A binder for this site on bacterial peptidase M29 aminopeptidase II has to reconcile two kinds of chemistry. Aromatic side chains offer greasy surface to cover, but acidic and basic groups lie nearby, and these are costly to bury without a partner. The starting design is a minibinder that meets them with two helices.

Target sequence: MKDFRLEKLASLLVNYSTKVKPGDFVFIMGQEVAIPWIKAVTREVLRVGGHPESLITSDEIEEEILKISTIEQLRENNFLMEQMMGKADVFLFGWGNSNVKGFSNIDPMRIQERQKGNKAWRKLYSGRTGTGDLRWCGTQFPTIADAQEAAMSLSEYEDFVYAAGLLDSEDPSARWEKINEEQNRWVRYLEGKKELYFRTTDTDLKVRVDGRRWISCAGTENFPDGEIFSTPLINGVDGHVRFTFPAIYKQRSVEDVRLEIKEGKIVKAHAAKGEDFLHSALDTDEGSRYFGEIAIGTNYGIKQFTSNTLFDEKIGGTFHMAAGDAPKETGGENESVIHWDMICDMRQGGEITADGECFYKDGAFITEVLKE

Starting binder: RSPFRAMYQFFQQQFQSMMRAMIENFKEENEDNDDGNEDDEEEYEELKEQLDRLWDGFQQWFKELER

This is the structural model for those sequences.
């Protein structure tokens, strides 16, 4: 145990994120590069009286399966995952690449066929998380390969990942409990509001949210986390917006996206790079030119864009909107085959009002609003 | 509260990262090859179409689970 931040992560995942109880069956999954994480989580589960079981995977083994298998073999049911997802009370997953190019020479059709073998366990996972019988949390374990993708040394990437989790603080669980409480207060403040108004450089955007629910994301499923989100009314977005960071969708990156919206519909779209793809994506179906999501990033431990959406969408001082499909839990109605999040920086001069009351300025919430 | 949005975010990132790596690998192999082969352009377009189908399969699967 050479890095106390890893031990703090394990304690947080077990005690805060999933609240493991004595007697819980805890399924722990990760790649071989993440064994230090698997060990730390296993120790903490045992300390709280849980029953840990782990599955250690290898992308090198999966590569052999993808290259050699017949189509029938690719489609075979993932029996172990089905058994574990049917019985676990908690699922903890640690993601980290040993080689980001591990599948680069694999025929994509074979990957698609392989996914068919996951149907049974994914249905169990979906059903049991939906009823609350299975709690889950996924997290990033920092690896050399992922550090290279982020253009960082491993040491820099470890510091970035663990700072994003507030794991360099004395009591990370207490910090995340406070974040959860604060986010729930903002959720309650925003519920009942009818119209949000976003202003910053090259952005002047009105977003109607009347009757929509707001959801707090405070590290109980994806960790690290930090956002609150809702859905606009389909015809409730008007104005213009510039998305400050590269917009990533599928295997493509689109830069300096500028949209003009009228009665919910994106009527003009421009980009300095990737504009043809932007138009193609927005023309996919009727719902793709309407918005399905509005969100505010709340994680001030994440300070830089990394092209990893799990971190980028959480950057404290930003908001993002998704073109396309709406999450149902907010009461959202837009339907599309796409869901494309694009991020706008609010940290320098940005303001948000809710029904005319400014609650957010220069990338920060105005806490005094809640005391009234 | 629905767990599907959080699960979608997680798998979306993994699929996007893998797909970008496939494109970069294709480009690297063609940069090392001095042939100026027009077949490379056709192969590139086919790869992009295959990746779009893989992505569409992911999206369809996720929408089916949300029901």
């Amino acid at each position: 145990m050479k890095d106390f931040r890893l031990e703090k992560l394990a304690s947080l995942l077990v005690n805060y994120s999933t609240k493991v109880k004595p007697g819980d069956f805890v399924f722990i999954m990760g790649q071989e590069v993440a064994i230090p994480w698997i060990k730390a989580v296993t120790r903490e589960v045992l300390r709280v009286g849980g029953h840990p079981e782990s599955l250690i995977t290898s992308d090198e083994i999966e590569e052999e399966i993808l290259k050699i298998s017949t189509i029938e073999q690719l489609r075979e049911n993932n029996f172990l995952m089905e058994q574990m997802m049917g019985k676990a009370d908690v699922f903890l997953f640690g993601w980290g690449n040993s080689n980001v190019k591990g599948f680069s020479n694999i025929d994509p059709m074979r990957i698609q066929e392989r996914q068919k073998g996951n149907k049974a366990w994914r249905k169990l996972y979906s059903g049991r998380t939906g009823t609350g019988d299975l709690r889950w949390c996924g997290t990033q374990f920092p690896t050399i390969a992922d550090a290279q993708e982020a253009a960082m040394s491993l040491s820099e990437y470890e510091d970035f990942v663990y700072a994003a989790g507030l794991l360099d603080s004395e009591d990370p669980s207490a910090r995340w409990e406070k974040i959860n409480e604060e986010q729930n207060r903002w959720v309650r403040y925003l519920e009942g509001k009818k119209e949000l108004y976003f202003r910053t450089t090259d952005t002047d955007l009105k977003v109607r949210v009347d009757g929509r629910r707001w959801i707090s994301c405070a590290g109980t499923e994806n960790f690290p986390d930090g956002e609150i989100f809702s859905t606009p009314l389909i015809n409730g977005v008007d104005g213009h917006v510039r998305f400050t960071f590269p917009a990533i969708y599928k295997q493509r990156s689109v830069e300096d996206v500028r949209l003009e919206i009228k009665e919910g519909k994106i009527v003009k779209a421009h980009a300095a790079k990737g504009e043809d793809f932007l138009h193609s994506a927005l023309d996919t179906d009727e719902g793709s030119r309407y918005f399905g999501e509005i969100a505010i990033g709340t994680n001030y431990g994440i300070k830089q864009f990394t092209s990893n959406t799990l971190f980028d969408e959480k950057i404290g001082g930003t908001f993002h909107m998704a073109a396309g499909d709406a999450p149902k839990e907010t009461g959202g109605e837009n339907e599309s085959v796409i869901h494309w999040d694009m991020i706008c920086d609010m940290r320098q001069g940005g303001e948000i009002t809710a029904d005319g009351e400014c609650f957010y300025k220069d990338g920060a919430f105005i806490t005094e609003v809640l005391k009234e | 509260r629905s767990p599907f949005r959080a699960m979608y975010q997680f798998f979306q990132q993994q699929f996007q990262s893998m797909m970008r790596a496939m494109i970069e690998n294709f480009k690297e192999e063609n940069e090392d090859n001095d042939d100026g082969n027009e077949d490379d352009e056709e192969e590139y377009e086919e790869l992009k179409e295959q990746l779009d189908r893989l992505w569409d399969g992911f999206q369809q699967w996720f929408k089916e689970l949300e029901r």

The structures and effects on binding described here all come from computation, not from experiment. Every edit is in the binder, which ends at position 67, so any residue numbered higher belongs to the target. Each step is compared with the best design so far.

In the first helix, Ser2 grazes Glu329, while Ala21 rests on Lys101 and makes a backbone hydrogen bond to Ser104. How would S2Y+A21Y change the interaction with the target?

Result: It is predicted to weaken it, and both edits are dropped. Tyr2 adds no contact, and Tyr21 leaves Lys101 for Val100 and Glu149. The ring may be too bulky there, though neither edit is tested alone.

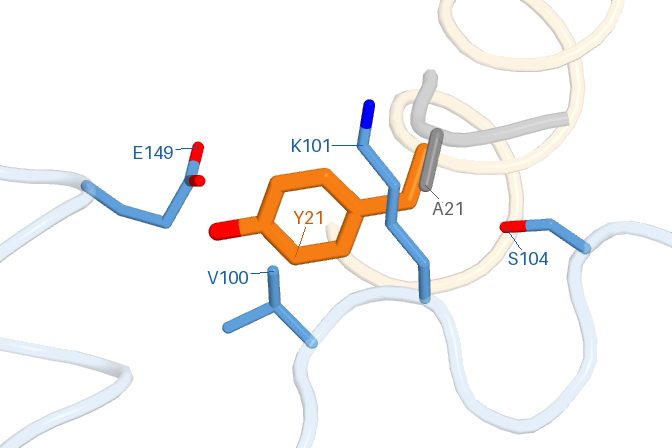
A21Y near Val100, Lys101, Ser104 and Glu149, with the old side chain gray, the new one orange and target residues blue. Here and below, any dashes link polar atoms that lie close in one sampled model; a bond that most other predictions lack is treated as absent in the text.

Early in that helix, Phe4 has no steady partner, and Gln9 hydrogen-bonds to Asn222, Glu227 and Glu313. Does F4V+Q9K leave binding better or worse?

Result: Better, by prediction, and both edits carry forward. Val4 packs against Ser126, while Lys9 forms salt bridges with Glu313 and Asp341 and a hydrogen bond with His339. A positive charge plausibly suits this acidic patch better than a neutral amide, though valine may share the credit.

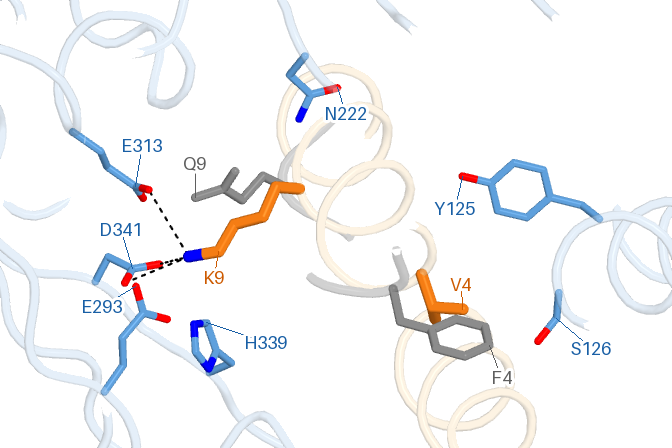
Q9K and F4V with Tyr125, Ser126, Glu313, His339 and Asp341.

Arg1, at the binder's tip, forms a salt bridge with Glu221, and Glu29 in the first helix has no lasting contact. Is binding preserved in the R1S+E29K variant?

Result: Preserved and improved in the model, so both edits stay. Neither new residue holds on to the target. Val4 gains Tyr125 and Phe11 gains Trp136, hinting that the helix settles differently, but the contacts give no direct explanation.

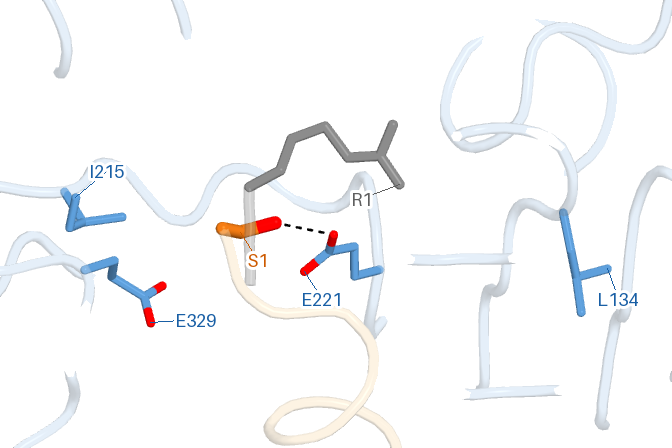
R1S near Ile215, Glu221 and Glu329.

Phe10 in the first helix nestles among Phe93, Trp95, Trp136, Gly138, Thr139 and Leu310. Asp52 in the second pairs with Lys250 and Arg252. What is the call on F10M+D52E: keep, cut or indifferent?

Result: Cut; predicted binding worsens sharply. Met10 loses Phe93, Trp95 and Thr139, and Glu52 forms neither salt bridge. A flexible chain probably fills this aromatic pocket less well than a flat ring, although the lost charge pairs may also count.

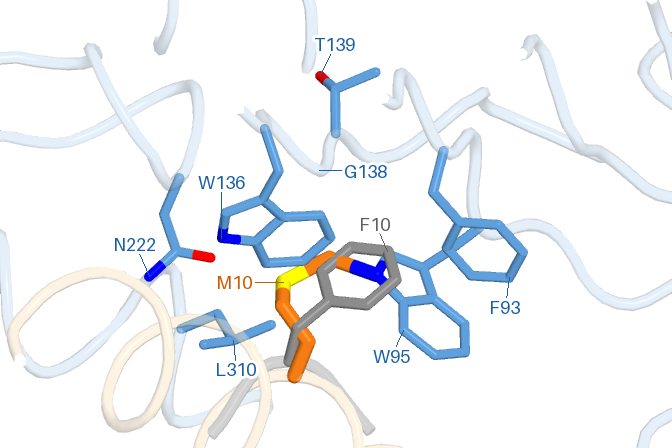
F10M among Phe93, Trp95, Trp136, Gly138, Thr139 and Leu310.

Ala21 lies against Lys101. On the second helix, Gln59 hydrogen-bonds to the Val337 backbone, and Leu65 touches Arg122 and Ser126. What is the likely effect of A21T+Q59L+L65V?

Result: A predicted loss in binding, so none is kept. Thr21 adds a hydrogen bond to the Val100 backbone, but Leu59 can only pack on Val337, and the shorter Val65 misses Arg122. Those losses, or the poor helix preference of threonine and valine, may be responsible.

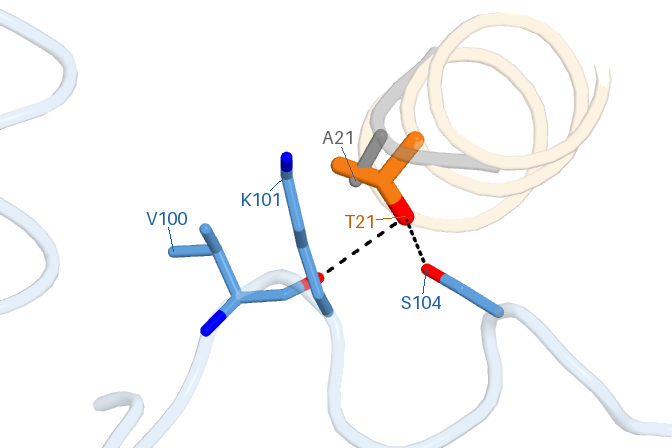
A21T beside Val100, Lys101 and Ser104.

Met22 in the first helix covers Phe103 and Ser104, while Gly57 in the second only brushes Gln112. Does M22S+G57D raise binding?

Result: It doesn't; computed binding is about flat, and the pair is set aside. Ser22 nearly loses both partners, while Asp57 packs against Gln112. Either both changes are minor or they offset each other.

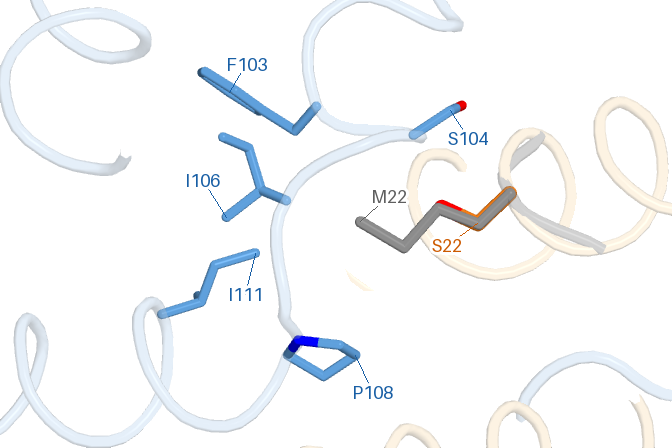
M22S near Phe103, Ser104 and Ile111.

Along the second helix, Gln50 rests on Pro108, Arg53 makes a backbone hydrogen bond with Gln112, and Gly57 skims that same residue. How would Q50K+R53N+G57D change the interaction?

Result: It is expected to strengthen it, and all three edits carry forward. Lys50 keeps Pro108 and adds a salt bridge to Asp107, Asn53 makes only faint contact with Gln112, and Asp57 packs against it. The new charge pair is a plausible cause, especially as G57D brings no net gain alongside M22S, but no edit is isolated.

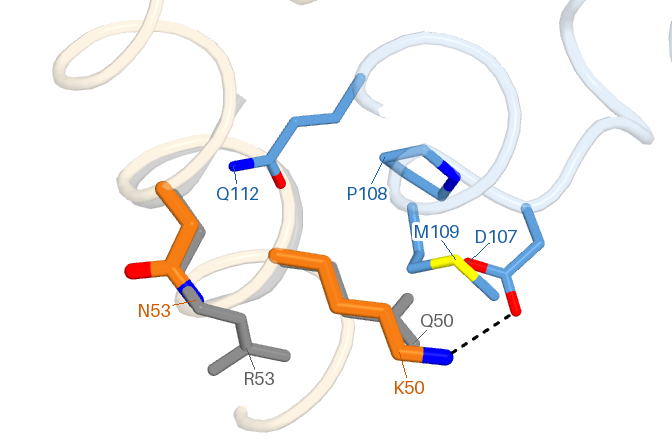
Q50K and R53N near Asp107, Pro108 and Gln112.

Pro3, at the start of the first helix, touches Thr129 and Glu221 and makes a backbone hydrogen bond with Tyr125. Arg20 leans on Gln251, and Trp55 on Tyr249 and Lys250. Does P3A+R20K+W55Y leave binding better or worse?

Result: Neither; predicted binding looks about equal, and the edits are not adopted. Ala3 retains Tyr125 and Thr129, Tyr55 keeps the tryptophan's partners, and Lys20 only grazes Glu149 and Gln251. These conservative swaps seem to preserve enough of the fit.

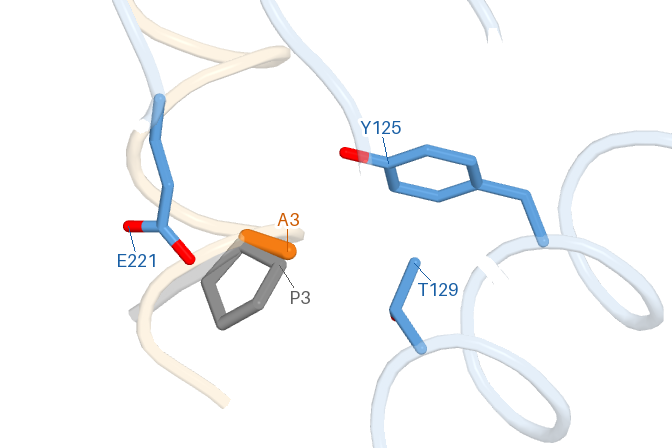
P3A with Tyr125, Thr129 and Glu221.

Ser2 now hydrogen-bonds to Glu221, and Phe11 in the first helix packs against Phe93. Is binding preserved in the S2R+F11E variant?

Result: No, the model has it reduced, so both are discarded. Arg2 gains Ile215, the Ser216 backbone and a salt bridge to Glu221, while Glu11 trades Phe93 for a salt bridge to Arg122. The new charge pairs may not repay the loss of aromatic packing.

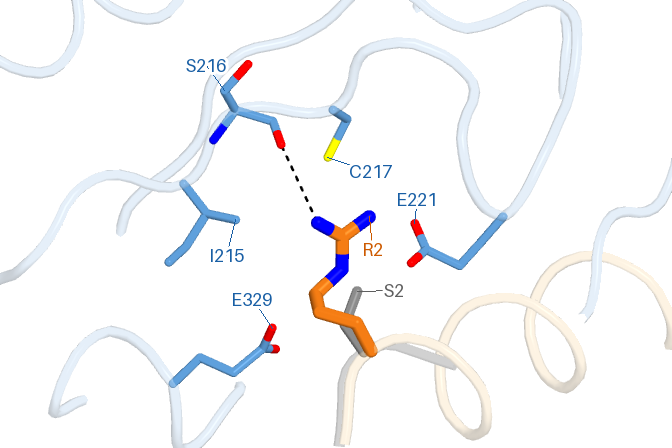
S2R near Ile215, Ser216 and Glu221.

In the second helix, Asp52 pairs with Lys250, and Phe58 just reaches Arg122. Keep, cut or indifferent on D52N+F58M?

Result: Indifferent; modelled binding is about flat, and the best design so far stands. Asn52 gives up the salt bridge, and Met58 has no steady partner. That bridge appears dispensable, which points toward Phe10 as the larger factor in F10M+D52E.

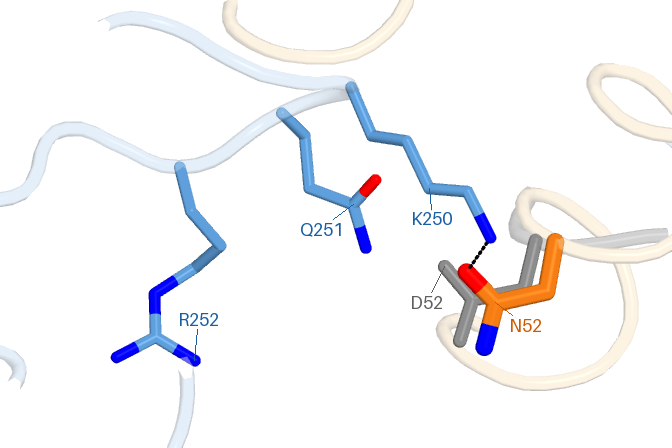
D52N beside Lys250, Gln251 and Arg252.

Pro3 sits against Tyr125, Thr129 and Glu221, and Gln59 bonds to the Val337 backbone. What is the likely effect of P3A+Q59E?

Result: No real change is predicted, and neither is kept. Ala3 again preserves the backbone bond to Tyr125, while Glu59 loses the bond to Val337. That bond seems to matter little, so its loss is a weak explanation for the earlier setback involving Q59L.

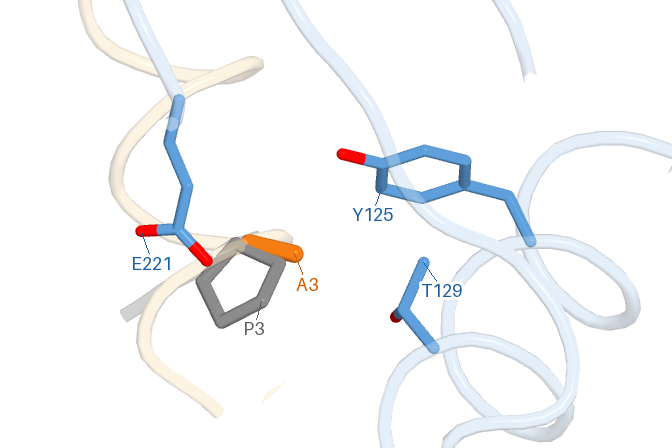
P3A near Tyr125, Thr129 and Glu221.

Met7 in the first helix fits among Trp121, Tyr125 and Trp136, and Ala21 contacts Lys101. Does M7H+A21T raise binding?

Result: It doesn't; it lowers predicted binding greatly, and both are dropped. His7 hydrogen-bonds to Tyr125 and Trp136 but loses Trp121, while Pro3 and Val4 let go of Tyr125. Thr21 only brushes Val100. A polar ring probably suits this aromatic cluster poorly, though A21T, present in another losing step, may contribute.

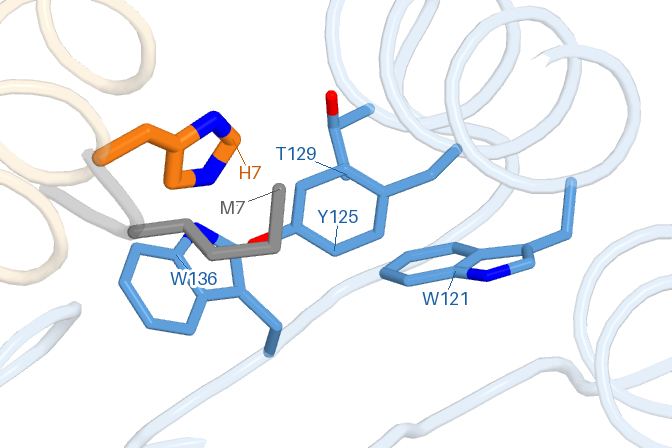
M7H among Trp121, Tyr125, Thr129 and Trp136.

Pro3 contacts Tyr125, Thr129 and Glu221, while Glu24, further along the helix, lies near the like-charged Glu149. How would P3N+E24G change the interaction?

Result: It is predicted to weaken it greatly, so neither stays. Asn3 keeps only Glu221, Val4 and Met7 lose packing, and Gly24 has no steady contact. Since alanine is tolerated at position 3, a larger polar group may be unseating the helix. Glycine could also destabilize it.

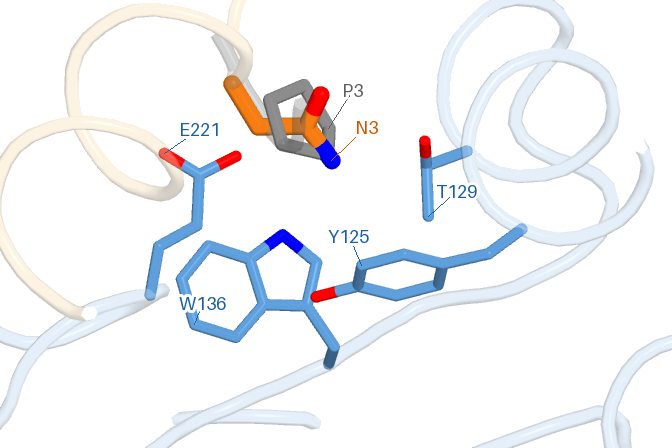
P3N with Tyr125, Thr129, Trp136 and Glu221.

Pro3 and Met7 both contact Tyr125, and Met7 also reaches Trp121 and Trp136. Lys48 in the second helix sits near the like-charged Arg252. Does P3Q+M7I+K48R leave binding better or worse?

Result: Far worse, by prediction, and all are discarded. Gln3 hydrogen-bonds to Trp136 and Glu221 but loses Tyr125, Ile7 misses Trp121, and Val4 loses its packing. Arg48 bonds to the Gln251 backbone yet remains beside Arg252. Isoleucine is nonpolar, so position 7 may need methionine's reach as well as its greasiness.

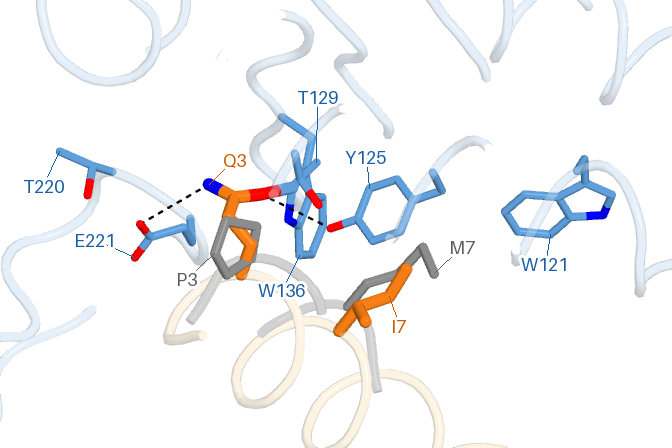
P3Q and M7I near Trp121, Tyr125, Trp136 and Glu221.

Phe15 in the first helix lies on Gln115. In the second, Phe58 grazes Arg122, and Leu65 packs against Arg122 and Lys123. Is binding preserved in the F15E+F58M+L65H variant?

Result: No, computed binding is reduced, and none is retained. Glu15 has no steady partner, Met58 still grazes Arg122, and His65 contacts only Ser126. Because F58M also appears in a neutral step, lost packing at position 15 or 65 is the likelier cause.

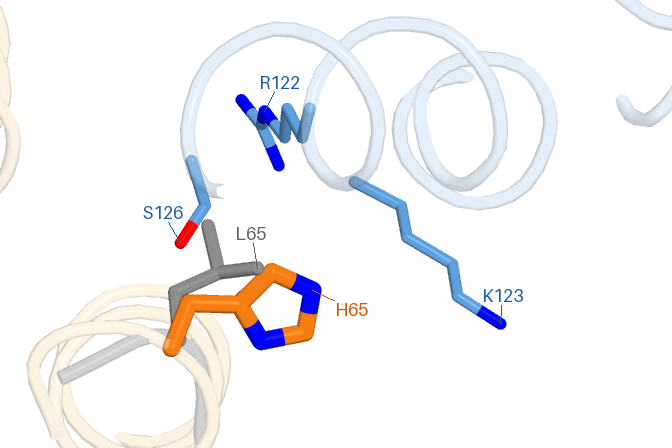
L65H beside Arg122, Lys123 and Ser126.

On the second helix, Leu47 touches Pro108, and Leu54 covers Ile111 and Gln112. The terminal Arg67 brushes Lys328. Keep, cut or indifferent on L47M+L54N+R67Y?

Result: Cut; predicted binding falls steeply. Met47 keeps Pro108 and Tyr67 packs on Lys328, but Asn54 trades Ile111 for backbone hydrogen bonds to Pro108 and Gln112. Phe15 and Met22 also lose partners. A polar amide in this greasy spot is the most plausible cause, though it is not isolated.

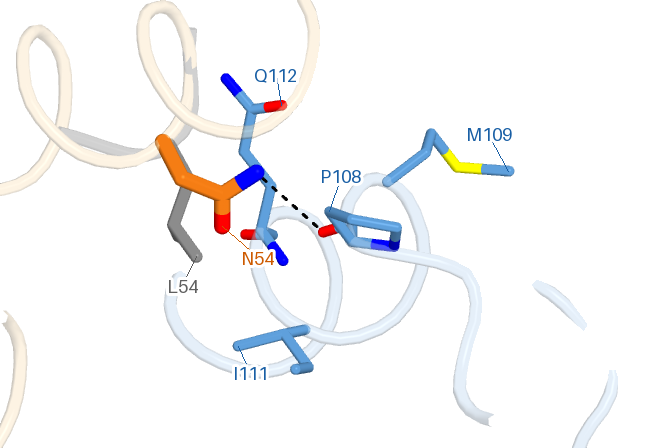
L54N near Pro108, Ile111 and Gln112.

Within the first helix, Arg20 rests on Gln251 and Met22 on Phe103. What is the likely effect of R20P+M22G?

Result: A large predicted loss, so both are dropped. Each new residue only skims Gln251, and the distant Pro3 and Val4 lose Tyr125. Lysine at 20 and serine at 22 appear in neutral steps, so disruption of the helix by proline and glycine is more likely than the missing side-chain contacts.

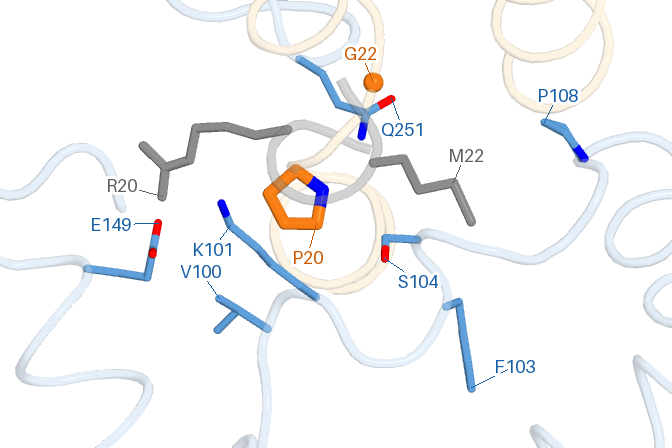
R20P and M22G near Phe103, Ser104 and Gln251.

The best design overall combines F4V+Q9K, R1S+E29K and Q50K+R53N+G57D. Its modelled interface is confident, and its predicted binding is far better than that of the start.

Final binder: SSPVRAMYKFFQQQFQSMMRAMIENFKEKNEDNDDGNEDDEEEYEELKEKLDNLWDDFQQWFKELER

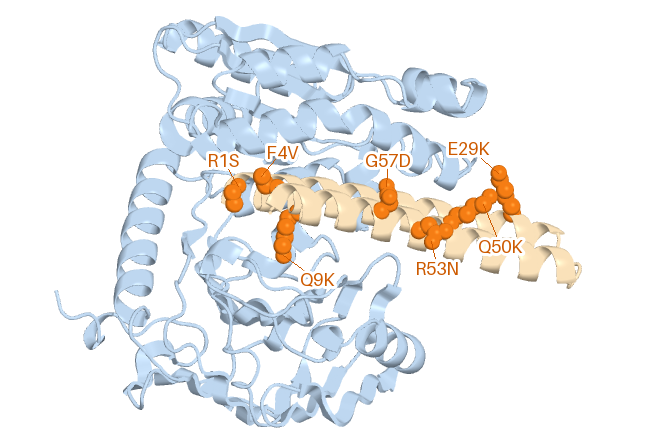
The whole final complex, with the target pale blue, the binder pale orange and side chains that differ from the start as orange spheres.

What does this target want from a binder? With the caution that edits are always tested in groups, the predictions favor a nonpolar core: an aromatic Phe10 against Phe93, Trp95 and Trp136, a long, flexible Met7 reaching Trp121, and Leu54 over Ile111. Phe11, Phe15 and Leu65 appear to add useful packing. They also favor compact residues at the start of the first helix, with proline or alanine at 3 and valine at 4, and positive charges facing target acids: Lys9 toward Glu313 and Asp341, and Lys50 toward Asp107. Positions 52, 55, 58 and 59 look more forgiving.

The predictions disfavor polar replacements in the core, amides at position 3, and proline or glycine in the body of the first helix, and they give no support for enlarging Ala21. New hydrogen bonds and salt bridges repeatedly fail to rescue designs that give up nonpolar packing.